Side-chain edits to an antibody Fv against a DUF7660 domain

The surface covered by the binder was a mostly helical, tyrosine-rich patch, edged with acidic residues, on a DUF7660 domain-containing protein from a Chitinophagaceae bacterium. Every structure and binding effect described here was predicted by computation rather than measured.

Target sequence: MQFPDTNNINSRESFIEFIELLHADLNQNKEKWENSTLETFLETLAQYAKDIQGYYDYSTPGINADTPSWKVFADMLIGASVYE

Starting Fv: VH: EVQLQESGPSLVKPSQTLSLTCSVTGDSRARIFLSWIRKFPGNKLEYMGYINLLDETLYHPSLKSRISITRDTSKNQHYLQLSSVTTEDTATYYCANLPKGYWGEGTLVTVSA VL: DIVLTQSPATLSVTPGDSVSLSCRASQSVDKLLHWYQQKSHESPRLLIKYISELESGIPSRFSGSGSGTDFTLSINSVETEDFGMYFCQQNGSGLVTFGGGTKLEIK

Predicted structure:
């Protein structure tokens, strides 16, 4: 399970590539995904989206999660998928 | 509700490695970002570093050569290792999720010969 | 790197008094300034985040204000349960730092 550096997810094309990697990881490592159903994934995605600004503030100050970007969307999806 | 609990030895000899465990129970989402903080005699607080859900770490520059923060997700545990301790490392050690405001109870570690 | 200087070091008051505790940062911390209470033998308790956002479960007599490098924690009508240590904390530039604390004690 290896995800790209989301600082490089800055276009629709790179976001598509990211989604394809995420999908392949689900197919190959489903047992490692805590949130492997649509219901649990969306629940977790919503909760992580609420929390993500607090985590940015400590890890990468200056990122504003209220400013939509391909990076922010990818970070939220990673958070939803890699909860254990 | 979330509970964080530090555990480990209360006495460590100089030059040894201090090893602490933080156990996370309740809402497991508290474990996705965990920091270690210590409080020295005299009430001075020092941030030691964090580990996140991708195992990325950040360490206090003065500790970088001696500190390791790791986790075992299957056990819901996080670990602090601080090598080559001296009496100046005597402190109460806390694990915490700072963004959510969750703190463990703290554990006093005394470094003494 | 960012030094938080809290004043006064000790504040002696009678229950019912209103007080203000100061925290000054050596450089701007944006809005990433938070306040904690710590009583003897307890862990820190988050009171206020992002300068002025009152944490859930904290009494409304607590408030925070400030901007730039100067920040204030105010307690309107101190109660006996409020005595203890108060710390500011910042995460505005990488490394988290804490202030030295203000001890709020009974006069």
């Amino acid at each position: 399970m290896q995800f790209p550096d989301t600082n490089n997810i800055n276009s629709r094309e790179s976001f598509i590539e990211f989604i394809e990697l995420l999908h392949a990881d689900l197919n190959q490592n489903k047992e490692k995904w805590e949130n492997s159903t649509l219901e649990t994934f969306l629940e977790t995605l919503a909760q992580y989206a609420k929390d993500i600004q607090g985590y940015y503030d400590y890890s990468t100050p200056g990122i504003n999660a209220d400013t939509p970007s391909w990076k922010v969307f990818a970070d939220m999806l990673i958070g939803a998928s890699v909860y254990e | 509700e979330v509970q964080l609990q530090e555990s480990g030895p209360s006495l460590v000899k100089p030059s040894q490695t201090l090893s602490l465990t933080c156990s996370v129970t309740g809402d497991s989402r508290a474990r996705i970002f965990l920091s270690w903080i210590r409080k020295f005699p005299g009430n001075k607080l020092e941030y030691m570093g964090y580990i996140n859900l991708l195992d990325e770490t950040l360490y206090h520059p003065s500790l970088k050569s001696r500190i390791s923060i790791t986790r075992d997700t299957s056990k819901n545990q996080h670990y602090l290792q601080l090598s080559s301790v001296t009496t100046e490392d005597t402190a109460t050690y806390y694990c915490a999720n700072l963004p959510k405001g969750y703190w463990g109870e703290g554990t006093l570690v005394t470094v003494s010969a | 790197d960012i030094v938080l200087t809290q004043s006064p070091a000790t504040l002696s008051v009678t229950p019912g008094d209103s007080v203000s505790l100061s925290c000054r940062a050596s450089q701007s911390v944006d809005k990433l300034l938070h306040w904690y209470q710590q009583k003897s033998h307890e862990s820190p308790r988050l009171l206020i985040k992002y300068i002025s956002e009152l944490e859930s479960g904290i009494p409304s007599r607590f408030s925070g204000s400030g901007s730039g490098t100067d920040f204030t924690l105010s307690i309107n009508s101190v109660e006996t349960e409020d005595f203890g240590m108060y710390f500011c904390q910042q995460n505005g530039s990488g490394l988290v730092t804490f202030g030295g604390g203000t001890k709020l004690e009974i006069k």

Heavy- and light-chain residues carry the prefixes H: and L:, and target residues carry none. Numbering runs sequentially along each chain, not by an antibody scheme. Initially, both CDR3 loops converged on Tyr58, the heavy chain covered Tyr55 and reached Val82 to Glu84, and the light chain met Asp57. A script chose the edits in pairs, applying each pair to the running best.

The first variant, H:S28T/H:L98W, changed a CDR-H1 serine that grazed Glu34 and Glu84 and a CDR-H3 leucine that packed against Tyr58. According to the prediction, it bound far worse than the starting design. No reliable pose emerged. Tryptophan may have been too large for the space beside Tyr58, although the threonine could also have contributed.

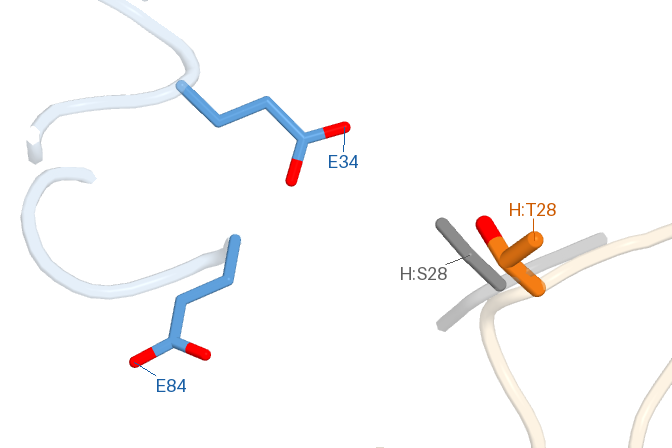
H:S28T overlaid on the earlier pose near Glu34 and Glu84, with the old side chain gray, the new one orange and target residues blue. Dashes in these pictures mark polar contacts in a single prediction; only those that persist from model to model count as bonds in the text.

In L:L32A/L:V96N, the edits replaced a CDR-L1 leucine resting on Asp57 and a CDR-L3 valine resting on Tyr58. Predicted binding was far worse than that of the running best. The Fv could not be placed with confidence, plausibly because shortening one side chain and making the other polar removed nonpolar cover from adjacent target residues.

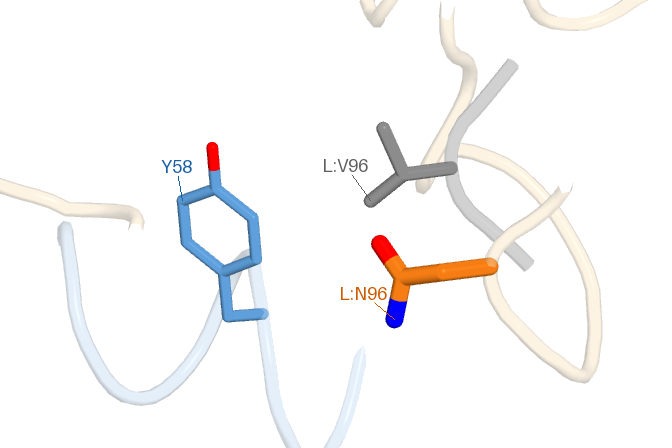
L:V96N beside Tyr58.

H:R31F/H:L98R exchanged the CDR-H1 arginine, which paired with Glu34 and lay against Glu84, along with the leucine on Tyr58. The edits greatly weakened computed affinity. Again there was no dependable pose. Removing a positive charge near two glutamates and adding one in a nonpolar contact could each have been costly.

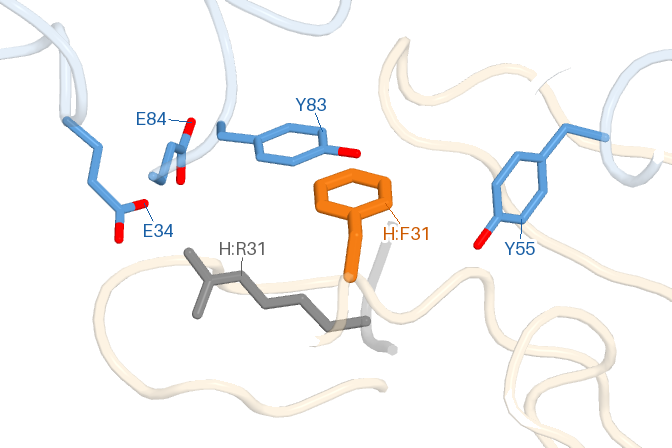
H:R31F overlaid on the earlier pose near Glu34, Tyr55, Tyr83 and Glu84.

H:I32V/H:K100Y altered a CDR-H1 isoleucine touching Tyr48, Tyr55 and Tyr83 and a CDR-H3 lysine salt-bridged to Asp51. The variant was predicted to bind about as well as the running best. Valine no longer reached Tyr48, while tyrosine packed against Asp51 and Tyr55 and hydrogen-bonded to the Asp51 backbone. Elsewhere, H:Arg29 left Gln47 and H:Arg31 left Glu34. The lysine's charge thus appeared dispensable, perhaps offset by the ring's packing.

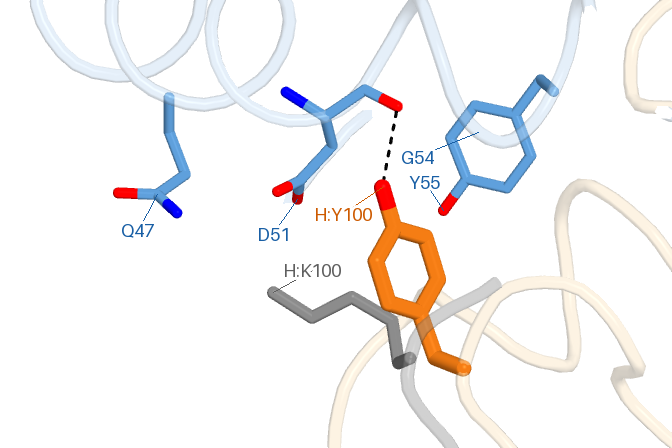
H:K100Y with Gln47, Asp51, Gly54 and Tyr55.

H:L53F/H:K100F changed the same lysine and a CDR-H2 leucine that touched only Val82. Modelled binding was better, and this variant became the running best. H:Phe53 contacted Tyr48, Tyr55, Gly79, Val82 and Tyr83, whereas H:Phe100 simply lay against Asp51. Neighbouring contacts shifted, with H:Arg29 and H:Ile32 reaching Asp51 and H:Leu54 reaching Tyr55. A ring filling the aromatic hollow around Gly79 was the likeliest explanation, though the two edits were not separated.

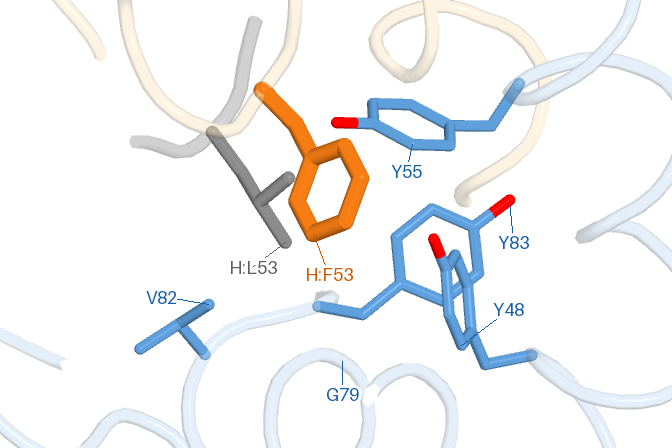
H:L53F among Tyr48, Tyr55, Gly79, Val82 and Tyr83.

H:Y50D/H:L98Y replaced a CDR-H2 tyrosine that brushed Tyr58 and Ser59, together with the CDR-H3 leucine on Tyr58. The pair sharply lowered predicted affinity. No convincing complex formed. Either a carboxylate near an already acidic surface or a bulky ring beside Tyr58 might have been responsible.

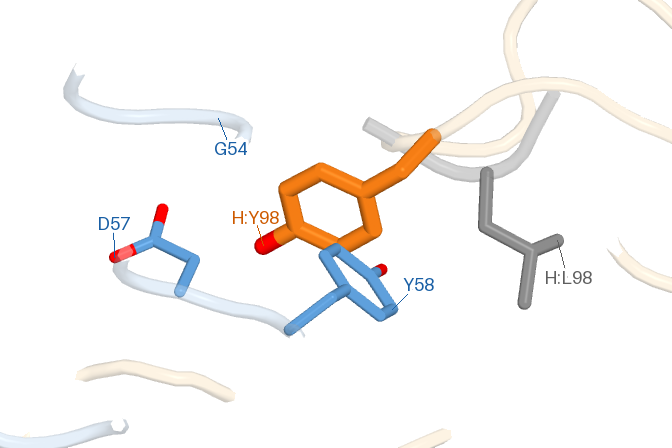
H:L98Y overlaid on the earlier pose near Gly54, Asp57 and Tyr58.

H:F53L/L:N91G reverted the phenylalanine in the hollow and removed a CDR-L3 asparagine that packed against Tyr58 and hydrogen-bonded to the Asp57 backbone. The prediction placed this variant far below the running best. Leucine retained Tyr48, Tyr55 and Val82 but lost Gly79 and Tyr83, and glycine only skimmed Asp57 and Pro61. Two separate anchors had probably been loosened at once.

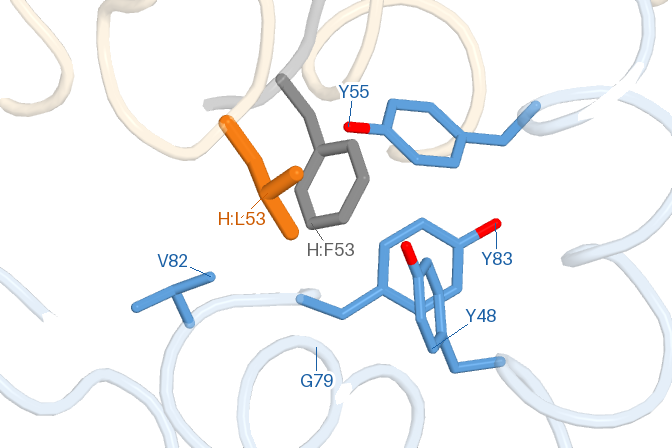
H:F53L among Tyr48, Tyr55, Gly79, Val82 and Tyr83.

H:R31A/L:N91S shortened the arginine, by then salt-bridged to Glu84, and the same asparagine on Asp57 and Tyr58. Computed binding was far worse than that of the running best. Serine preserved both of the asparagine's interactions, but alanine made no lasting contact, and H:Leu54 and H:Glu56 lost hold of Tyr55. This pointed to the missing salt bridge without clearing the serine.

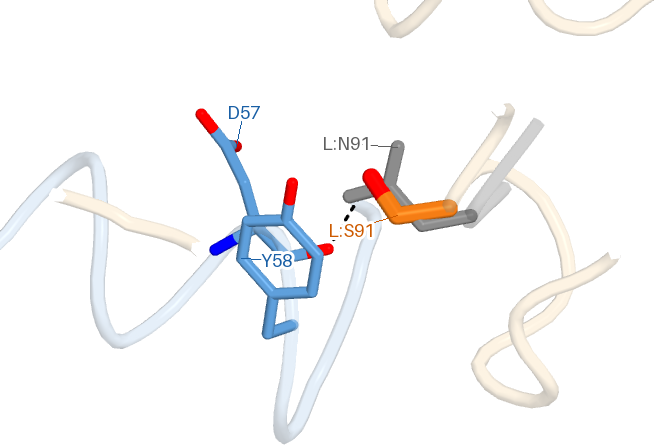
L:N91S with Asp57 and Tyr58.

H:L98D/L:G92V changed the leucine on Tyr58 and a CDR-L3 glycine at the fringe of Pro61. These edits weakened predicted affinity. Aspartate still lay against Tyr58 and valine grazed Asp57, while H:Ser28, H:Arg29 and H:Glu56 lost contacts with Glu84, Asp51 and Tyr55, respectively. A carboxylate was presumably a poorer partner than leucine for the aromatic ring.

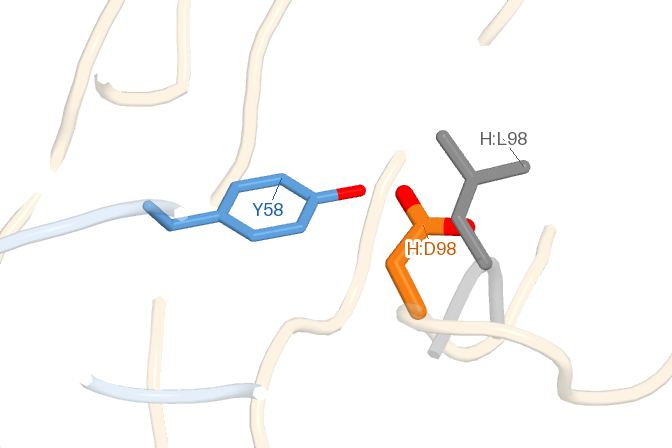
H:L98D beside Tyr58, with the earlier binder overlaid on the new pose.

H:I32N/L:G94N put asparagine in place of the isoleucine touching Asp51, Tyr55 and Tyr83 and of a CDR-L3 glycine with no persistent contact. According to the prediction, the variant bound better, and it became the running best. H:Asn32 kept Tyr83 and hydrogen-bonded to the Glu84 backbone, while L:Asn94 just reached Pro61. H:Tyr50 gained Ser59, although H:Phe53 and H:Leu54 slipped off Tyr55 and H:Arg29 off Asp51. A small amide may have suited the exposed backbone at the target's C-terminus.

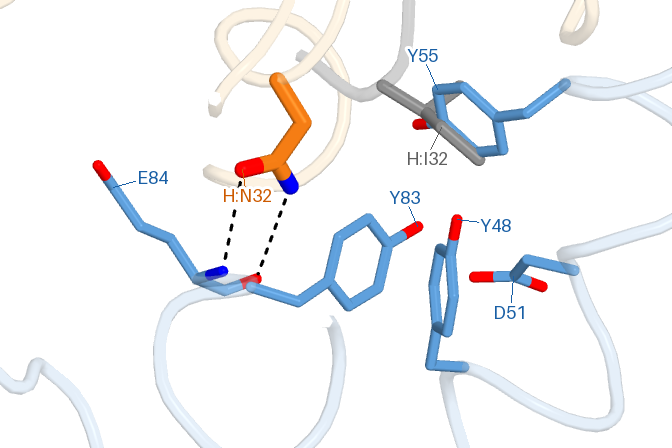
H:I32N with Tyr48, Asp51, Tyr55, Tyr83 and Glu84.

H:S28K/H:F33M replaced the serine, now hydrogen-bonded to the Glu84 backbone, and a CDR-H1 phenylalanine spanning Tyr55 and Tyr58. Modelled binding was on par with that of the running best, which was retained. Lysine found no stable partner and H:Arg29 lost Tyr83, but methionine touched both tyrosines. A flexible nonpolar chain could apparently stand in for the ring.

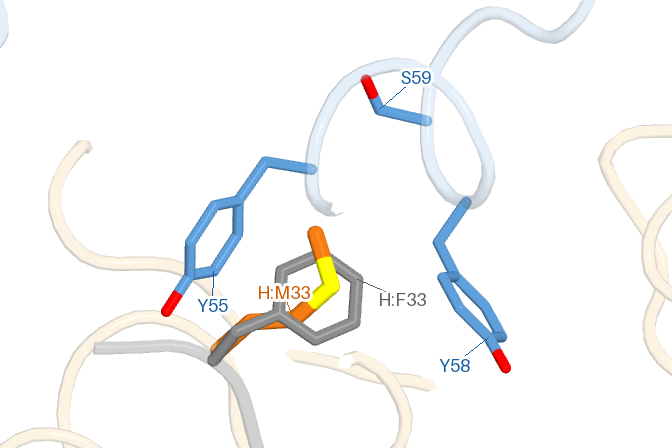
H:F33M with Tyr55, Tyr58 and Ser59.

H:N32Y/L:S93F enlarged the asparagine at Tyr83 and Glu84 and a CDR-L3 serine lightly touching Pro61. Predicted affinity fell steeply. Tyrosine packed against Tyr83 and Glu84 and hydrogen-bonded to the backbones of Val82 and Glu84, while phenylalanine remained marginal at Pro61. These added contacts did not explain the result, although H:Phe53 lost Tyr83, suggesting that the new tyrosine crowded it.

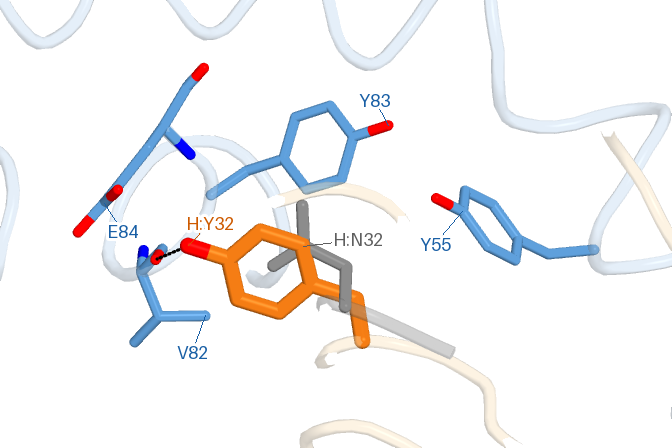
H:N32Y with Tyr55, Val82, Tyr83 and Glu84.

H:P99I/L:L33F changed a CDR-H3 proline lying on Gly54 and Tyr58 and a CDR-L1 leucine without steady target contact. The variant was predicted to bind far better and became the running best. Isoleucine covered Gly54, Tyr55 and Tyr58, while L:Phe33 stayed off the target. H:Tyr50 gained Tyr58, H:Phe53 regained Tyr55 and L:Leu32 reached Pro61. The branched chain probably filled the space that Gly54 leaves between the tyrosines, though an indirect effect of the phenylalanine remained possible.

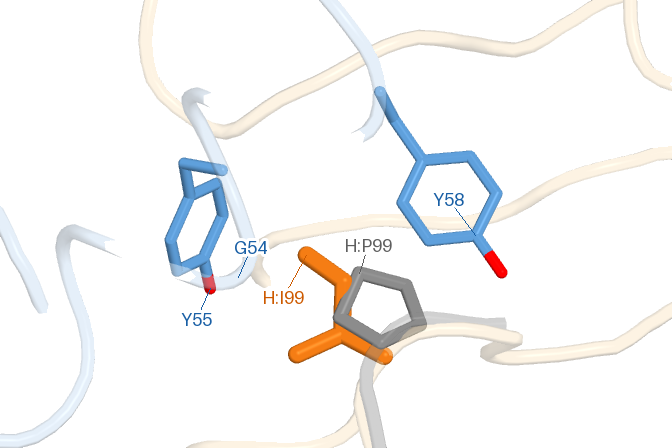
H:P99I with Gly54, Tyr55 and Tyr58.

L:N91S/L:N94L replaced two CDR-L3 asparagines, the first engaging Tyr58 and the Asp57 backbone and the second now packed against Pro61. Computed binding was worse than that of the running best. Serine kept Tyr58 but this time lacked the hydrogen bond, leucine only brushed Tyr58 and Ser59, and H:Tyr50 lost Tyr58. Asparagine seemed the more reliable way to reach the Asp57 backbone, although the loss at Pro61 may also have mattered.

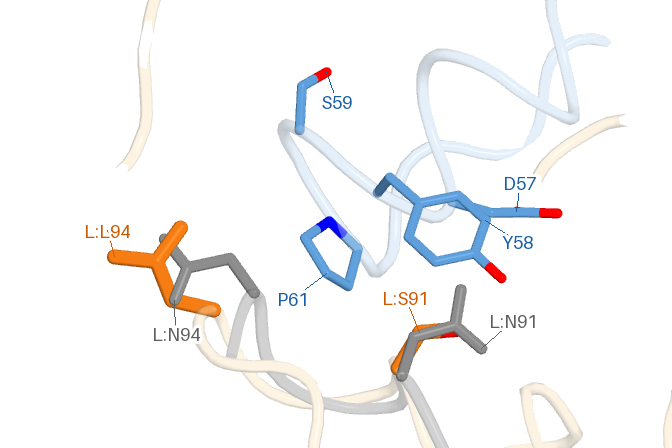
L:N91S/L:N94L with Asp57, Tyr58, Ser59 and Pro61.

H:Y50L/H:F53Y altered the CDR-H2 tyrosine on Tyr58 and the phenylalanine in the hollow around Gly79. The edits reduced predicted affinity. Leucine still touched Tyr58, and H:Tyr53 kept the ring's contacts while adding a hydrogen bond to Tyr48. H:Arg31 stopped packing against Glu84. The contacts offered little explanation, but burying a hydroxyl may have cost more than its bond returned.

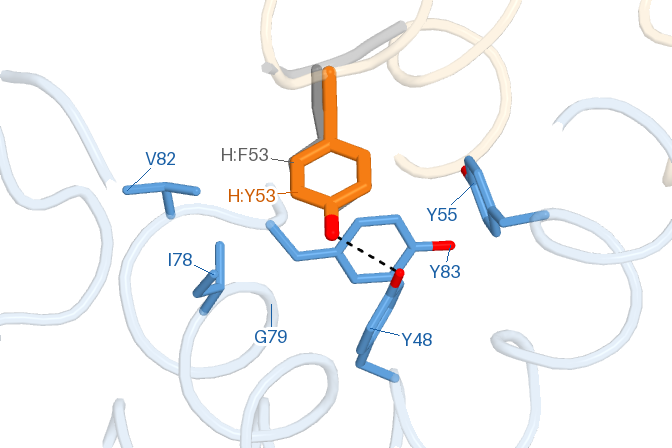
H:F53Y among Tyr48, Tyr55, Ile78, Gly79, Val82 and Tyr83.

L:G92S/L:S93G swapped two CDR-L3 residues, each in faint contact with Pro61. In the prediction, the variant bound much like the running best and did not replace it. Both positions stayed peripheral, which probably explained the tolerance. A new salt bridge from H:Arg71 to Glu84 brought no evident benefit.

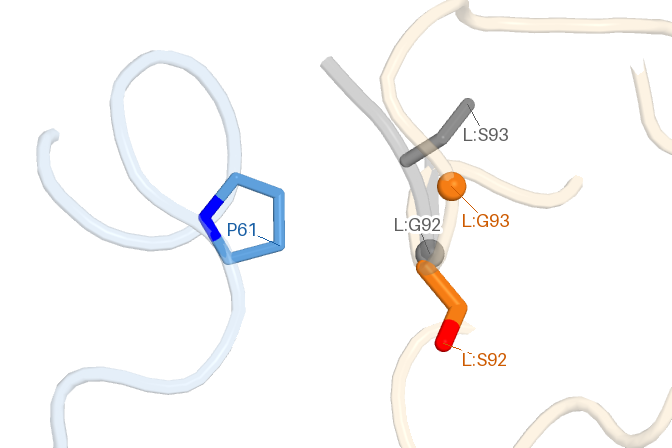
L:G92S/L:S93G near Pro61.

H:L98F/L:H34R changed the leucine packed against Tyr58 and a CDR-L1 histidine that grazed the same ring. Modelled binding was worse than that of the running best. Phenylalanine kept the packing, arginine hydrogen-bonded to Tyr58 and L:Tyr50 packed against Asp57. However, L:Gln89 lost its hydrogen bond to Tyr58, and H:Arg31 its packing on Glu84. The larger side chains may have disturbed an already well-fitted pocket.

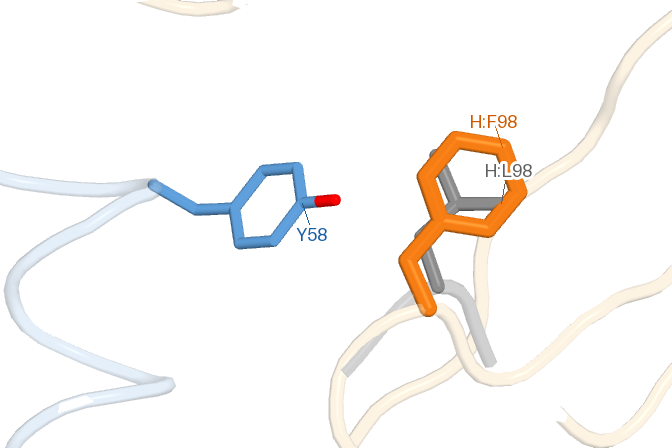
H:L98F beside Tyr58.

H:R31H/H:F33R replaced the arginine paired with Glu84 and the phenylalanine across Tyr55 and Tyr58. The pair greatly weakened predicted affinity. Histidine scarcely reached Glu84, and the new arginine kept Tyr58 but lost Tyr55. The likely costs were a broken salt bridge and a charge placed where nonpolar side chains had served.

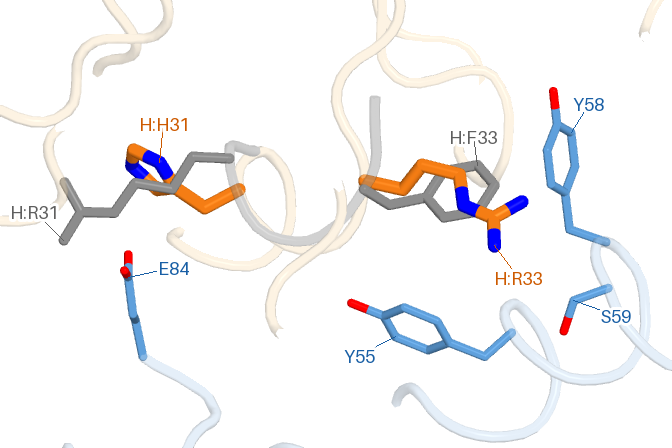
H:R31H/H:F33R with Tyr55, Tyr58, Ser59 and Glu84.

The best design overall was therefore the H:P99I/L:L33F variant, which also carried H:L53F/H:K100F and H:I32N/L:G94N. It was predicted to bind far better than the starting Fv, with a confidently modelled interface.

Final Fv: VH: EVQLQESGPSLVKPSQTLSLTCSVTGDSRARNFLSWIRKFPGNKLEYMGYINFLDETLYHPSLKSRISITRDTSKNQHYLQLSSVTTEDTATYYCANLIFGYWGEGTLVTVSA VL: DIVLTQSPATLSVTPGDSVSLSCRASQSVDKLFHWYQQKSHESPRLLIKYISELESGIPSRFSGSGSGTDFTLSINSVETEDFGMYFCQQNGSNLVTFGGGTKLEIK

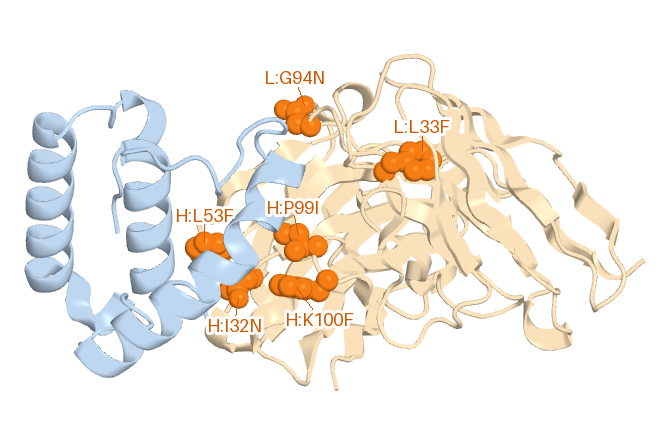
The final complex, with the target pale blue, the binder pale orange and side chains differing from the start as orange spheres.

Taken together, the predictions favored close nonpolar packing around Tyr55 and Tyr58, supported by a few polar contacts, although paired edits left individual contributions uncertain. Tyr58 was best enclosed by H:Leu98, H:Ile99, H:Tyr50, L:Val96 and phenylalanine or methionine at H:33, with a hydrogen bond from L:Gln89. The hollow around Gly79 favored phenylalanine at H:53. The Glu84 end favored arginine at H:31 and a compact side chain, preferably asparagine, at H:32. Asp57 was held by L:Asn91, L:Tyr50 and L:Leu32, while Asp51 accepted an aromatic residue at H:100.

The predictions argued against aromatic or charged replacements for H:Leu98, new charges beside Tyr58, a large ring at H:32, and giving up H:Arg31 or L:Asn91. An extra hydrogen bond offered no assurance of better predicted binding, particularly where it came with the loss of existing contacts.